The target is the response regulator rcp1 from Rhodobacterales.

Target sequence: MSSRDKVVYVIDDDRMDRKFAERIINRSQMFENLELFDGPLAAMQFIQDGGRPPELIFLDINMPPISGFEFLERYADQIQAMDPVPVVVIVSTTVNPADLERAAKFPLVKKFLCKPLSPDHLAEAASLLH

Starting minibinder sequence: SFEEDYEKAEKAVKKYGSDKLAEAFKEMYELAKKNPKIKKLFSVFLKTPPKNREELKDDVELLLMLVEKQFPGNKEAIEIAKKMEKIINQ

A model of the two together, with the target as the first chain:
Amino acid sequence: MSSRDKVVYVIDDDRMDRKFAERIINRSQMFENLELFDGPLAAMQFIQDGGRPPELIFLDINMPPISGFEFLERYADQIQAMDPVPVVVIVSTTVNPADLERAAKFPLVKKFLCKPLSPDHLAEAASLLH
Amino acid sequence: SFEEDYEKAEKAVKKYGSDKLAEAFKEMYELAKKNPKIKKLFSVFLKTPPKNREELKDDVELLLMLVEKQFPGNKEAIEIAKKMEKIINQ
């Protein structure tokens, strides 16, 4: 019950990957409040327009024009000011050492997961929420 | 297990699709056993089986799109996914 009322953002520029994430999240029934964005600026605009801020963010890294890492660099202070502070989970098609090292520099990032997003990944992410 | 998840998903495919679709679904399962990356994708579909025909049709369509995107050189996987799509749309 506690995770079901949490707000989850999926930020990914790939329409098929967003559709797959939506499928898995909705069928898992772990989360009732899902917002899908094709980029980080759309997510920030949603919050500015009075949308509910997230408790969990599934963040893709390879997104033009603003990558997932650029999003974290630009908006870390704003994200850290949220209450509660969102858990960021990076989701990528490949796991390479350079991206892992870069992700480790962001305290907001709690996990780095390899696509496709799975029910086990959702359970791991949910376990990180208060 | 992967085999147990397949058996549950196969029941949904027969119930909401057809025996013919279930045969094509088994072909994909056998291919997935030989190909770890396809198995990883297919496993996620198996763990969240459809609850009605509309969801099954959406799943077949999404599987085809993802196989074409992620495995464009795997003609066997693409052919099986296309067969499933044709069957569910008849």
């Amino acid at each position: 019950m506690s995770s079901r009322d949490k707000v989850v953002y999926v930020i990914d520029d790939d329409r098929m990957d967003r559709k797959f994430a939506e499928r898995i999240i909705n069928r898992s029934q772990m989360f009732e409040n899902l917002e899908l964005f094709d980029g980080p600026l759309a997510a920030m605009q949603f919050i500015q327009d009075g949308g509910r801020p997230p408790e969990l963010i599934f963040l893709d890294i390879n997104m033009p024009p603003i990558s997932g890492f650029e999003f974290l660099e630009r908006y870390a202070d704003q994200i850290q000011a949220m209450d509660p502070v969102p858990v960021v989970v990076i989701v990528s098609t490949t796991v390479n050492p350079a991206d892992l090292e870069r992700a480790a520099k962001f305290p907001l990032v709690k996990k780095f997961l390899c696509k496709p997003l799975s029910p086990d990944h959702l359970a791991e992410a949910a376990s990180l929420l208060h | 297990s992967f085999e147990e998840d397949y058996e549950k998903a196969e029941k949904a495919v027969k119930k909401y699709g057809s025996d013919k679709l279930a045969e094509a679904f088994k072909e994909m399962y056998e291919l997935a056993k030989k190909n770890p990356k396809i198995k990883k994708l297919f496993s996620v579909f198996l763990k969240t089986p459809p609850k009605n025909r509309e969801e099954l049709k959406d799943d077949v369509e999404l599987l085809l799109m993802l196989v074409e995107k992620q495995f464009p050189g795997n003609k066997e996987a693409i052919e099986i996914a296309k067969k499933m799509e044709k069957i569910i749309n008849q």

All the structures and binding outcomes here are computed by a structure prediction model, and none has been measured in the lab.

## Trial 1: L66→M

The binder substitution L66→M is predicted to strengthen binding. In the binder's fourth helix, leucine rests against target F20, while methionine keeps that contact and also reaches target M16. A longer, more flexible nonpolar side chain probably covers this hydrophobic patch better. The variant becomes the reference, meaning the best design so far, on which the next trial is built and against which it is judged.

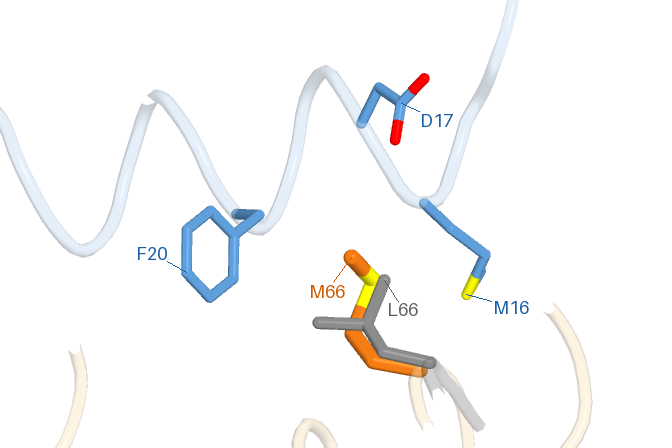
L66→M beside target M16, D17 and F20, with the old side chain in gray, the new one in orange and target residues in blue. Here and below, any dashes link polar atoms that lie close in one sampled model; the text counts only contacts that most of the models share.

## Trial 2: T48→S

With T48→S, in the loop after the binder's third helix, the modelled interface deteriorates. Serine preserves threonine's hydrogen bonds to target R23 and R27, and binder K47 even gains a salt bridge to target D120. The contacts do not explain the loss, though threonine's extra methyl group may help shape the loop. The reference keeps T48.

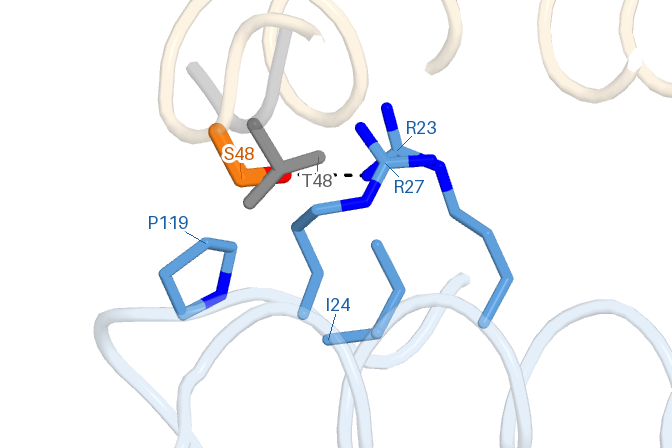
T48→S with target R23, I24, R27 and P119.

## Trial 3: V44→T

V44→T makes the design less likely to bind, by the model, and is dropped. From the third helix, valine touches target F20, I24 and S118; threonine loses the I24 contact. The two side chains are similar in shape, so the likely cost is putting a hydroxyl where a methyl group met a largely nonpolar surface.

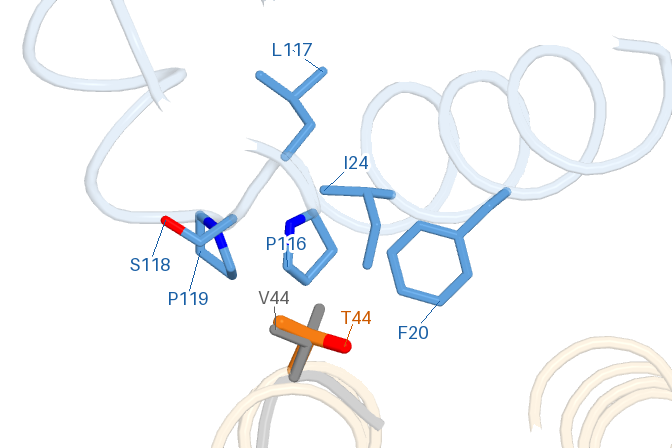
V44→T among target F20, I24, S118 and their neighbours.

## Trial 4: D59→E

D59→E is predicted to weaken binding sharply. Aspartate, in the fourth helix, forms salt bridges with target R23 and R27. Glutamate has the same charge, yet the model can no longer place the binder with confidence, so there are no new contacts to read. One extra methylene may carry the carboxylate past the spot where it pairs well with the arginines. D59 stays.

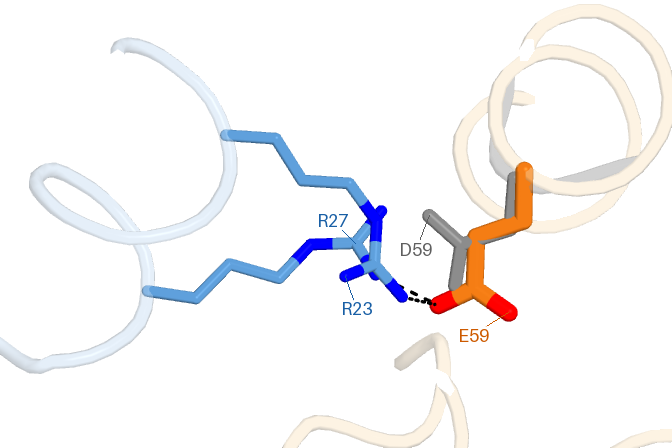
D59→E with target R23 and R27.

## Trial 5: V44→M and F45→Q

Together, V44→M and F45→Q are far inferior by the score, and neither is kept. In the reference, both third-helix residues lie against target F20, with F45 also touching target R23. The variant has no reliable docked position. A longer side chain at 44 could crowd the surface, and a polar amide at 45 gives up aromatic packing, but their effects cannot be separated.

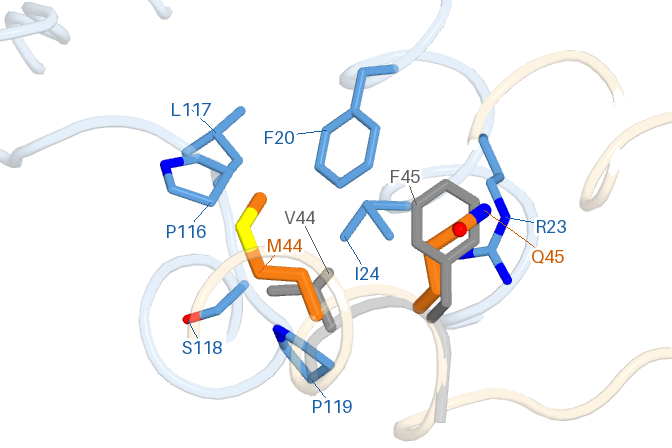
V44→M and F45→Q, laid onto the earlier design's pose, near target F20, R23, I24 and S118.

## Trial 6: E85→L

E85→L leaves predicted binding about the same. This position is in the binder's fifth helix, and neither side chain makes a lasting contact with the target. The added hydrophobic surface presumably has nothing on rcp1 to bury itself against, and the reference is unchanged.

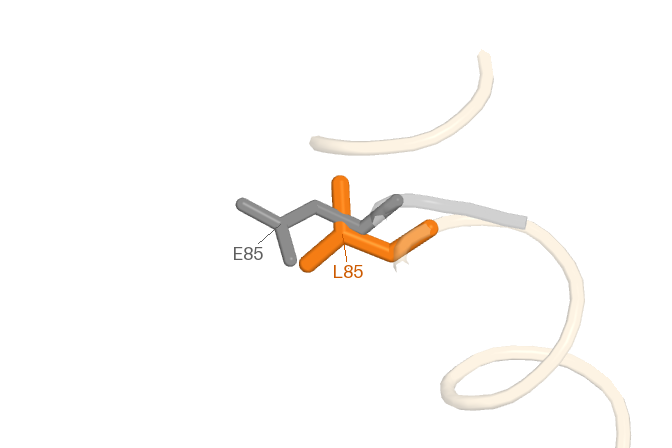
E85→L, with no target residue close enough to be drawn.

## Trial 7: Q70→M

The modelled interaction gets stronger with Q70→M. Glutamine at this fourth-helix position has no steady partner on the target, whereas methionine settles against target P116. Binder V44 also picks up target P119. A proline ring offers a nonpolar face, which plausibly suits methionine better than an amide. M70 joins M66 in the reference.

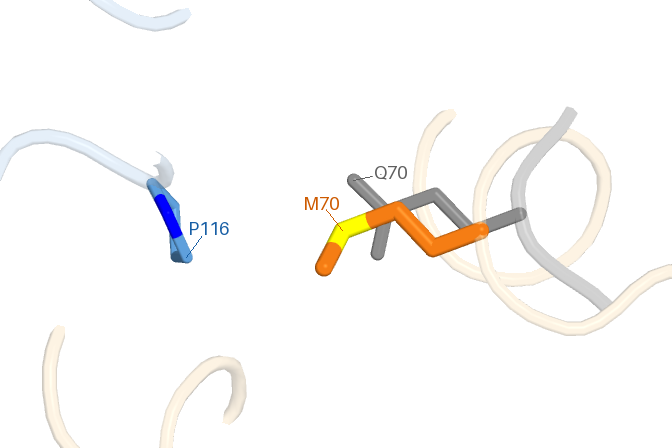
Q70→M next to target P116.

## Trial 8: P50→W

P50→W is predicted to weaken binding and is set aside. This loop proline only grazes target R27, and tryptophan, for all its size, only brushes target R23 and R27. Meanwhile binder V44 and K47 lose target P119, and binder T48 loses its backbone hydrogen bond to target R27. Proline's rigidity may have been holding these neighbours in place.

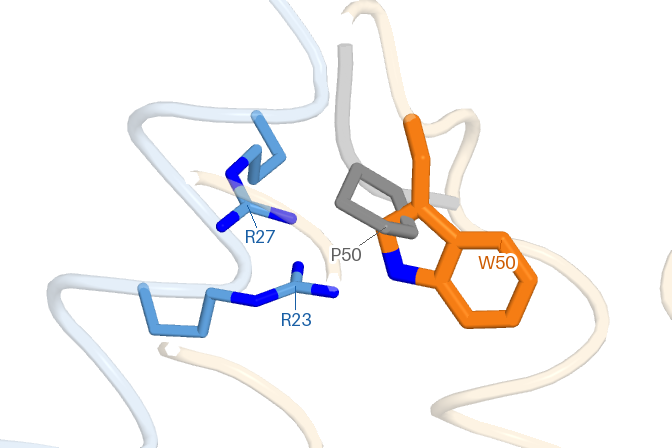
P50→W near target R23 and R27.

## Trial 9: T48→V

After T48→V, the modelled interaction gets weaker, so threonine remains. Valine keeps the loop's contacts with target R27 but loses the side-chain and backbone hydrogen bonds to target R23. Binder V44 also slips off target P119. Since serine fell short too, this pose seems to favor having both threonine's hydroxyl and its branched shape.

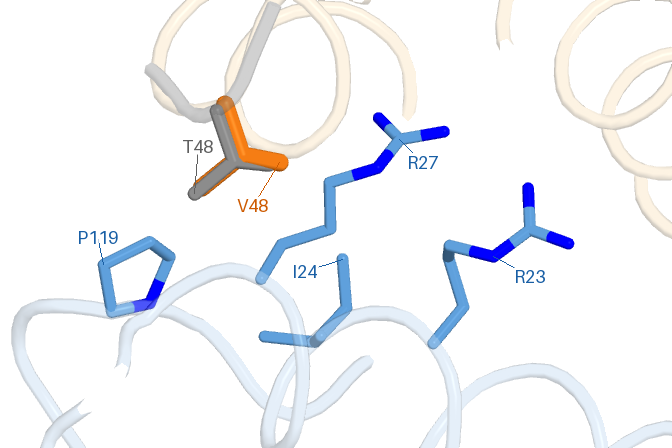
T48→V with target R23, I24, R27 and P119.

## Trial 10: N35→D and L62→Y

The modelled interface improves with N35→D and L62→Y, and both enter the reference. Loop position 35 has no steady target contact in either form. In the fourth helix, L62 lay against target K19, F20 and R23. Tyrosine instead meets target M16, D17, F20 and P116 and hydrogen-bonds to D17, offering a ring to the nonpolar patch and a polar tip to the acid beside it.

The binder also shifts. Its V44 trades target I24 and P119 for P116, its T48 gains packing against target R23 and I24, and its L41 leaves target F20. Tyrosine is the likelier source of the gain, but no variant isolates it.

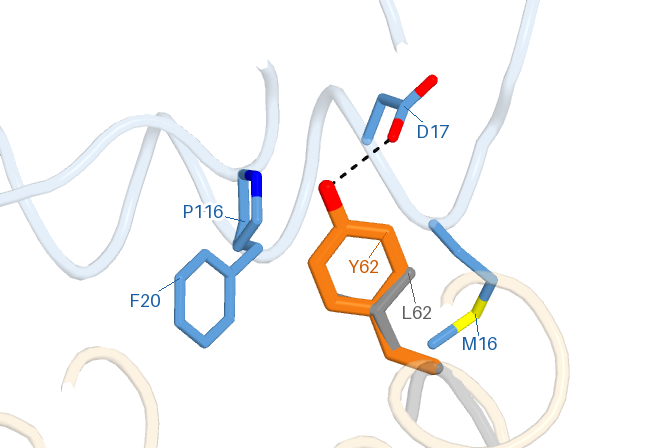
L62→Y, with the old binder laid onto the new pose, among target M16, D17, F20 and P116.

## Trial 11: K51→E and E76→K

Pairing K51→E with E76→K makes little difference by the score. Binder K51, in the loop, holds a positive charge close to target R27, and glutamate turns that encounter into a salt bridge. Position 76, in the fifth helix, has no stable target contact before or after. The new charge pair looks attractive but brings no clear gain, and neither substitution is adopted.

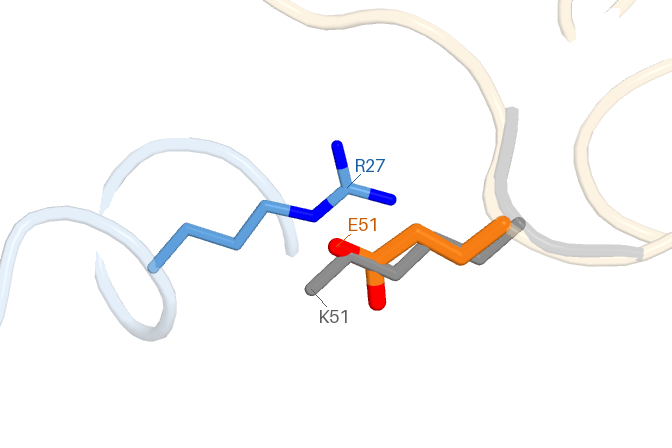
K51→E beside target R27.

## Trial 12: D58→S and Y62→D

With D58→S and Y62→D, both in the fourth helix, the design is far less likely to bind, by the model. Serine gives up D58's salt bridge to target K19 and its contact with target M16. Aspartate at 62 abandons all of tyrosine's partners and pairs with target K19 and R23. The pose shifts, and binder L41 and V44 come off target P116.

The new salt bridges apparently cannot make up for the lost contacts, although the damage cannot be assigned to either substitution alone. Both are discarded.

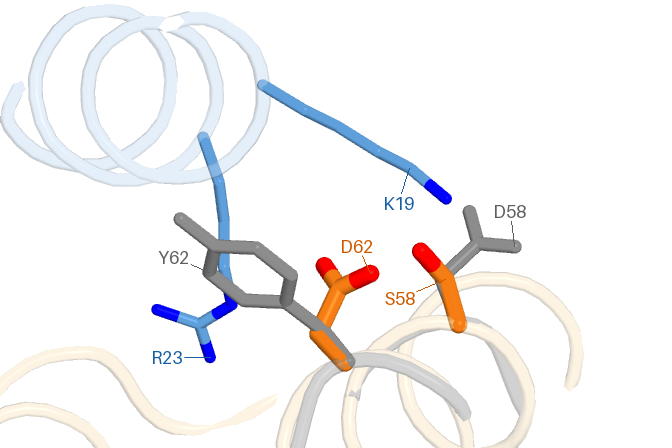
Y62→D and D58→S, with the old binder laid onto the new pose, near target K19 and R23.

## Trial 13: T48→S and K51→E

Predicted binding holds about level when T48→S and K51→E are combined in the loop. Serine replaces threonine's contacts across target R23, I24 and R27 with a hydrogen bond to R27, and glutamate again forms a salt bridge to that arginine. Binder E55 loses a backbone hydrogen bond to target R23. The effects may cancel or may each be small, and the reference stands.

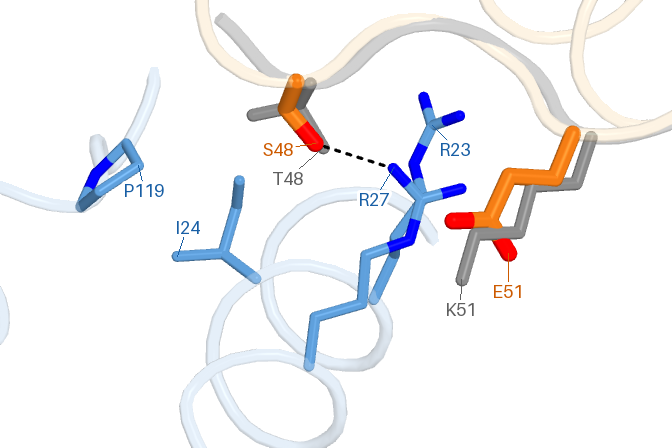
T48→S and K51→E with target R23, I24, R27 and P119.

## Trial 14: K51→E

On its own, K51→E is roughly equal to the reference by the score and is not carried forward. Glutamate touches target R27 as lysine did and adds the salt bridge, so the earlier pairings were probably not masking a benefit. In a loop, water and side-chain motion may make such a bridge worth little.

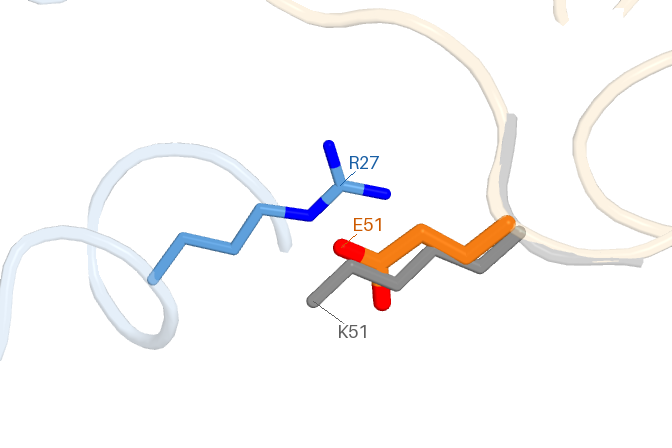
K51→E alone, with target R27.

## Trial 15: V44→W

The modelled interface deteriorates with V44→W. Tryptophan keeps valine's contacts with target F20, P116 and S118, adds target I24 and L117, and hydrogen-bonds to the L117 backbone. Binder D58 and D59 gain packing too. However, binder F45 loses target F20, binder K47 loses its salt bridge to target D120, and binder T48 loses its backbone hydrogen bond to target R23. The bulky ring seems to win contacts at its neighbours' expense, and valine stays.

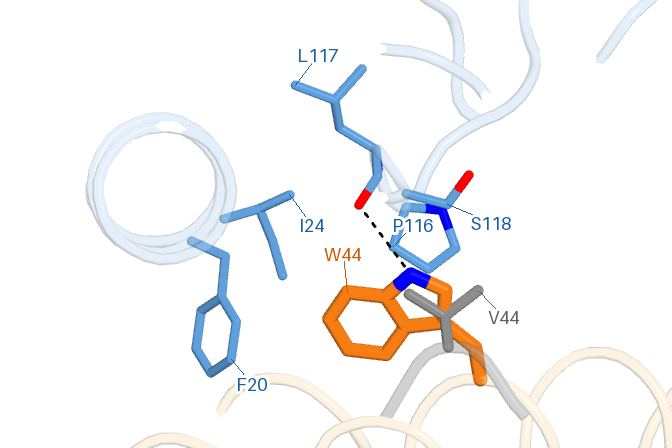
V44→W among target F20, I24, P116, L117 and S118.

## Trial 16: M65→F

M65→F is inferior by the score and is not retained. From the fourth helix, methionine spans target D14 and M16, while phenylalanine touches only the latter. Binder K69 gains target T93, but binder D58 loses target M16. A flexible chain probably follows this surface better than a rigid ring does.

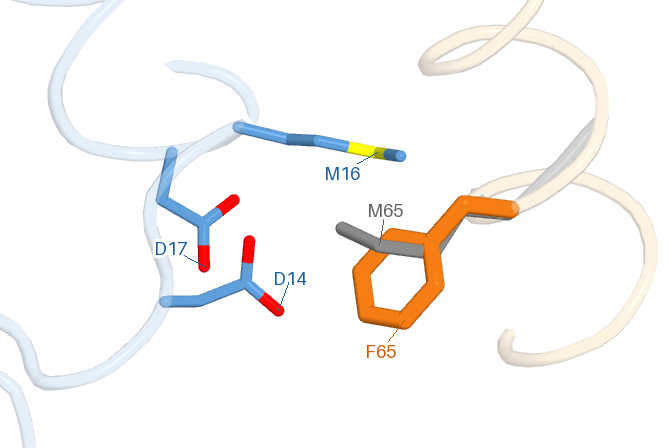
M65→F beside target D14, M16 and D17.

## Trial 17: T48→S

On the current reference, T48→S leaves the modelled interaction essentially unchanged, and threonine is kept. Serine preserves the backbone hydrogen bond to target R23 and trades packing against target R23, I24 and R27 for a hydrogen bond to R27. The same substitution was unfavorable in trial 2, before the pose shifted. Here the new bond may offset the lost packing, a reminder that an outcome depends on the surrounding design.

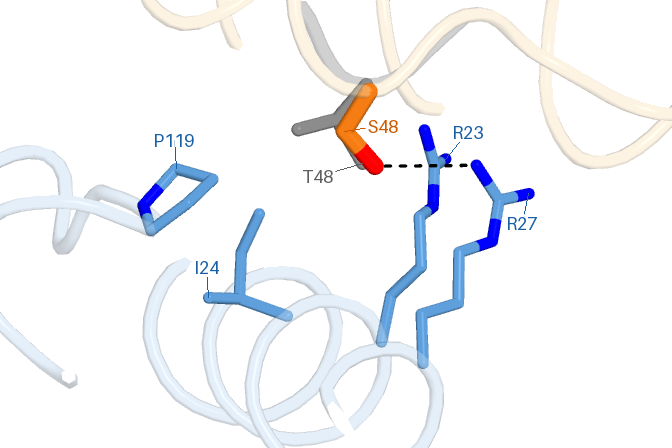
T48→S near target R23, I24, R27 and P119.

## Trial 18: D58→Y and K69→E

The fourth-helix pair D58→Y and K69→E is predicted to weaken binding. Tyrosine lies against target M16 and K19 but cannot make aspartate's salt bridge to that lysine. Glutamate rests on target T93, where K69 only skimmed target D14 and T93. Binder E61 loses its salt bridge to target R15, and binder T48 loses packing against target R23 and R27. The lost charge pairs may matter, but either substitution could be responsible, and both are dropped.

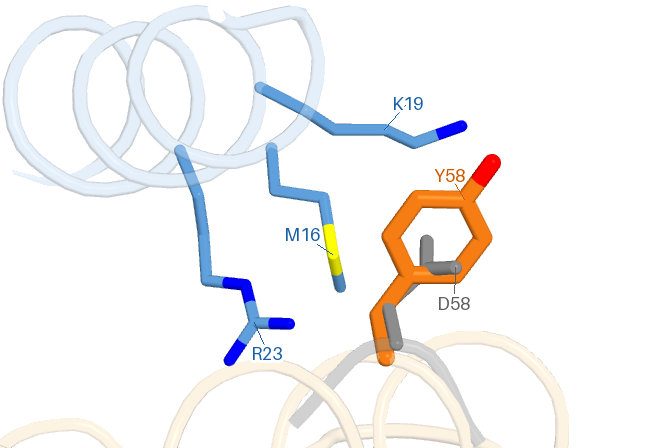
D58→Y with target M16, K19 and R23.

## Trial 19: K51→R

K51→R leaves the design about as likely to bind, by the model, and the reference keeps lysine. Arginine likewise touches target R27 and places a positive charge beside it. With lysine, arginine and glutamate faring alike, charge at this loop position appears to count for little.

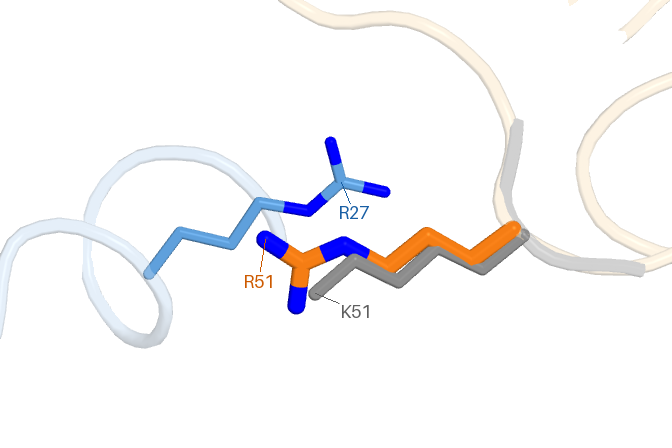
K51→R beside target R27.

## The final design

The best design overall is the reference from trial 10, carrying N35→D, L62→Y, L66→M and Q70→M. It is far superior to the starting design by the score, and its interface is predicted with confidence.

Final sequence: SFEEDYEKAEKAVKKYGSDKLAEAFKEMYELAKKDPKIKKLFSVFLKTPPKNREELKDDVEYLLMMVEKMFPGNKEAIEIAKKMEKIINQ

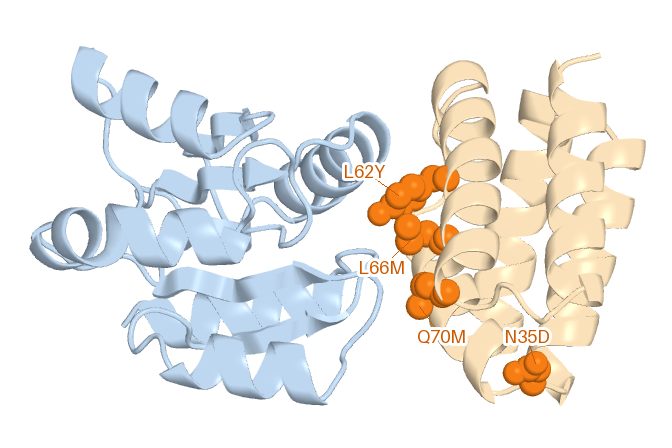
The final complex, with the target in pale blue, the binder in pale orange and side chains that differ from the start as orange spheres.

## What rcp1 wants from a binder

The predictions favor well-fitted nonpolar side chains over target M16, F20 and P116. The binder's third helix supplies L41, V44 and F45, with valine at 44 preferred to both polar threonine and bulky tryptophan. The fourth helix supplies Y62, which spans the patch and hydrogen-bonds to target D17, and flexible methionines at 65 and 66, the latter ending up against target T93, K115 and P116. Methionine at 70 helps when introduced, though it is not among the final pose's steady contacts.

Around this patch, the favored design matches the target's charges. Binder E55, D58, D59 and E61 face target R15, K19, R23 and R27, while binder K47 pairs with target D120. Position 59 appears to need the short reach of aspartate. In the loop, the predictions favor proline over tryptophan at 50, and threonine is the safest choice at 48, with serine tolerated only in the later pose. The changes tried at 51, 76 and 85 offer no clear benefit.

The predictions argue against large rings at 44, 50 and 65 and against lengthening D59. Less certainly, since these changes came in pairs, they also disfavor replacing F45 or Y62 with smaller polar residues and removing the acid at 58.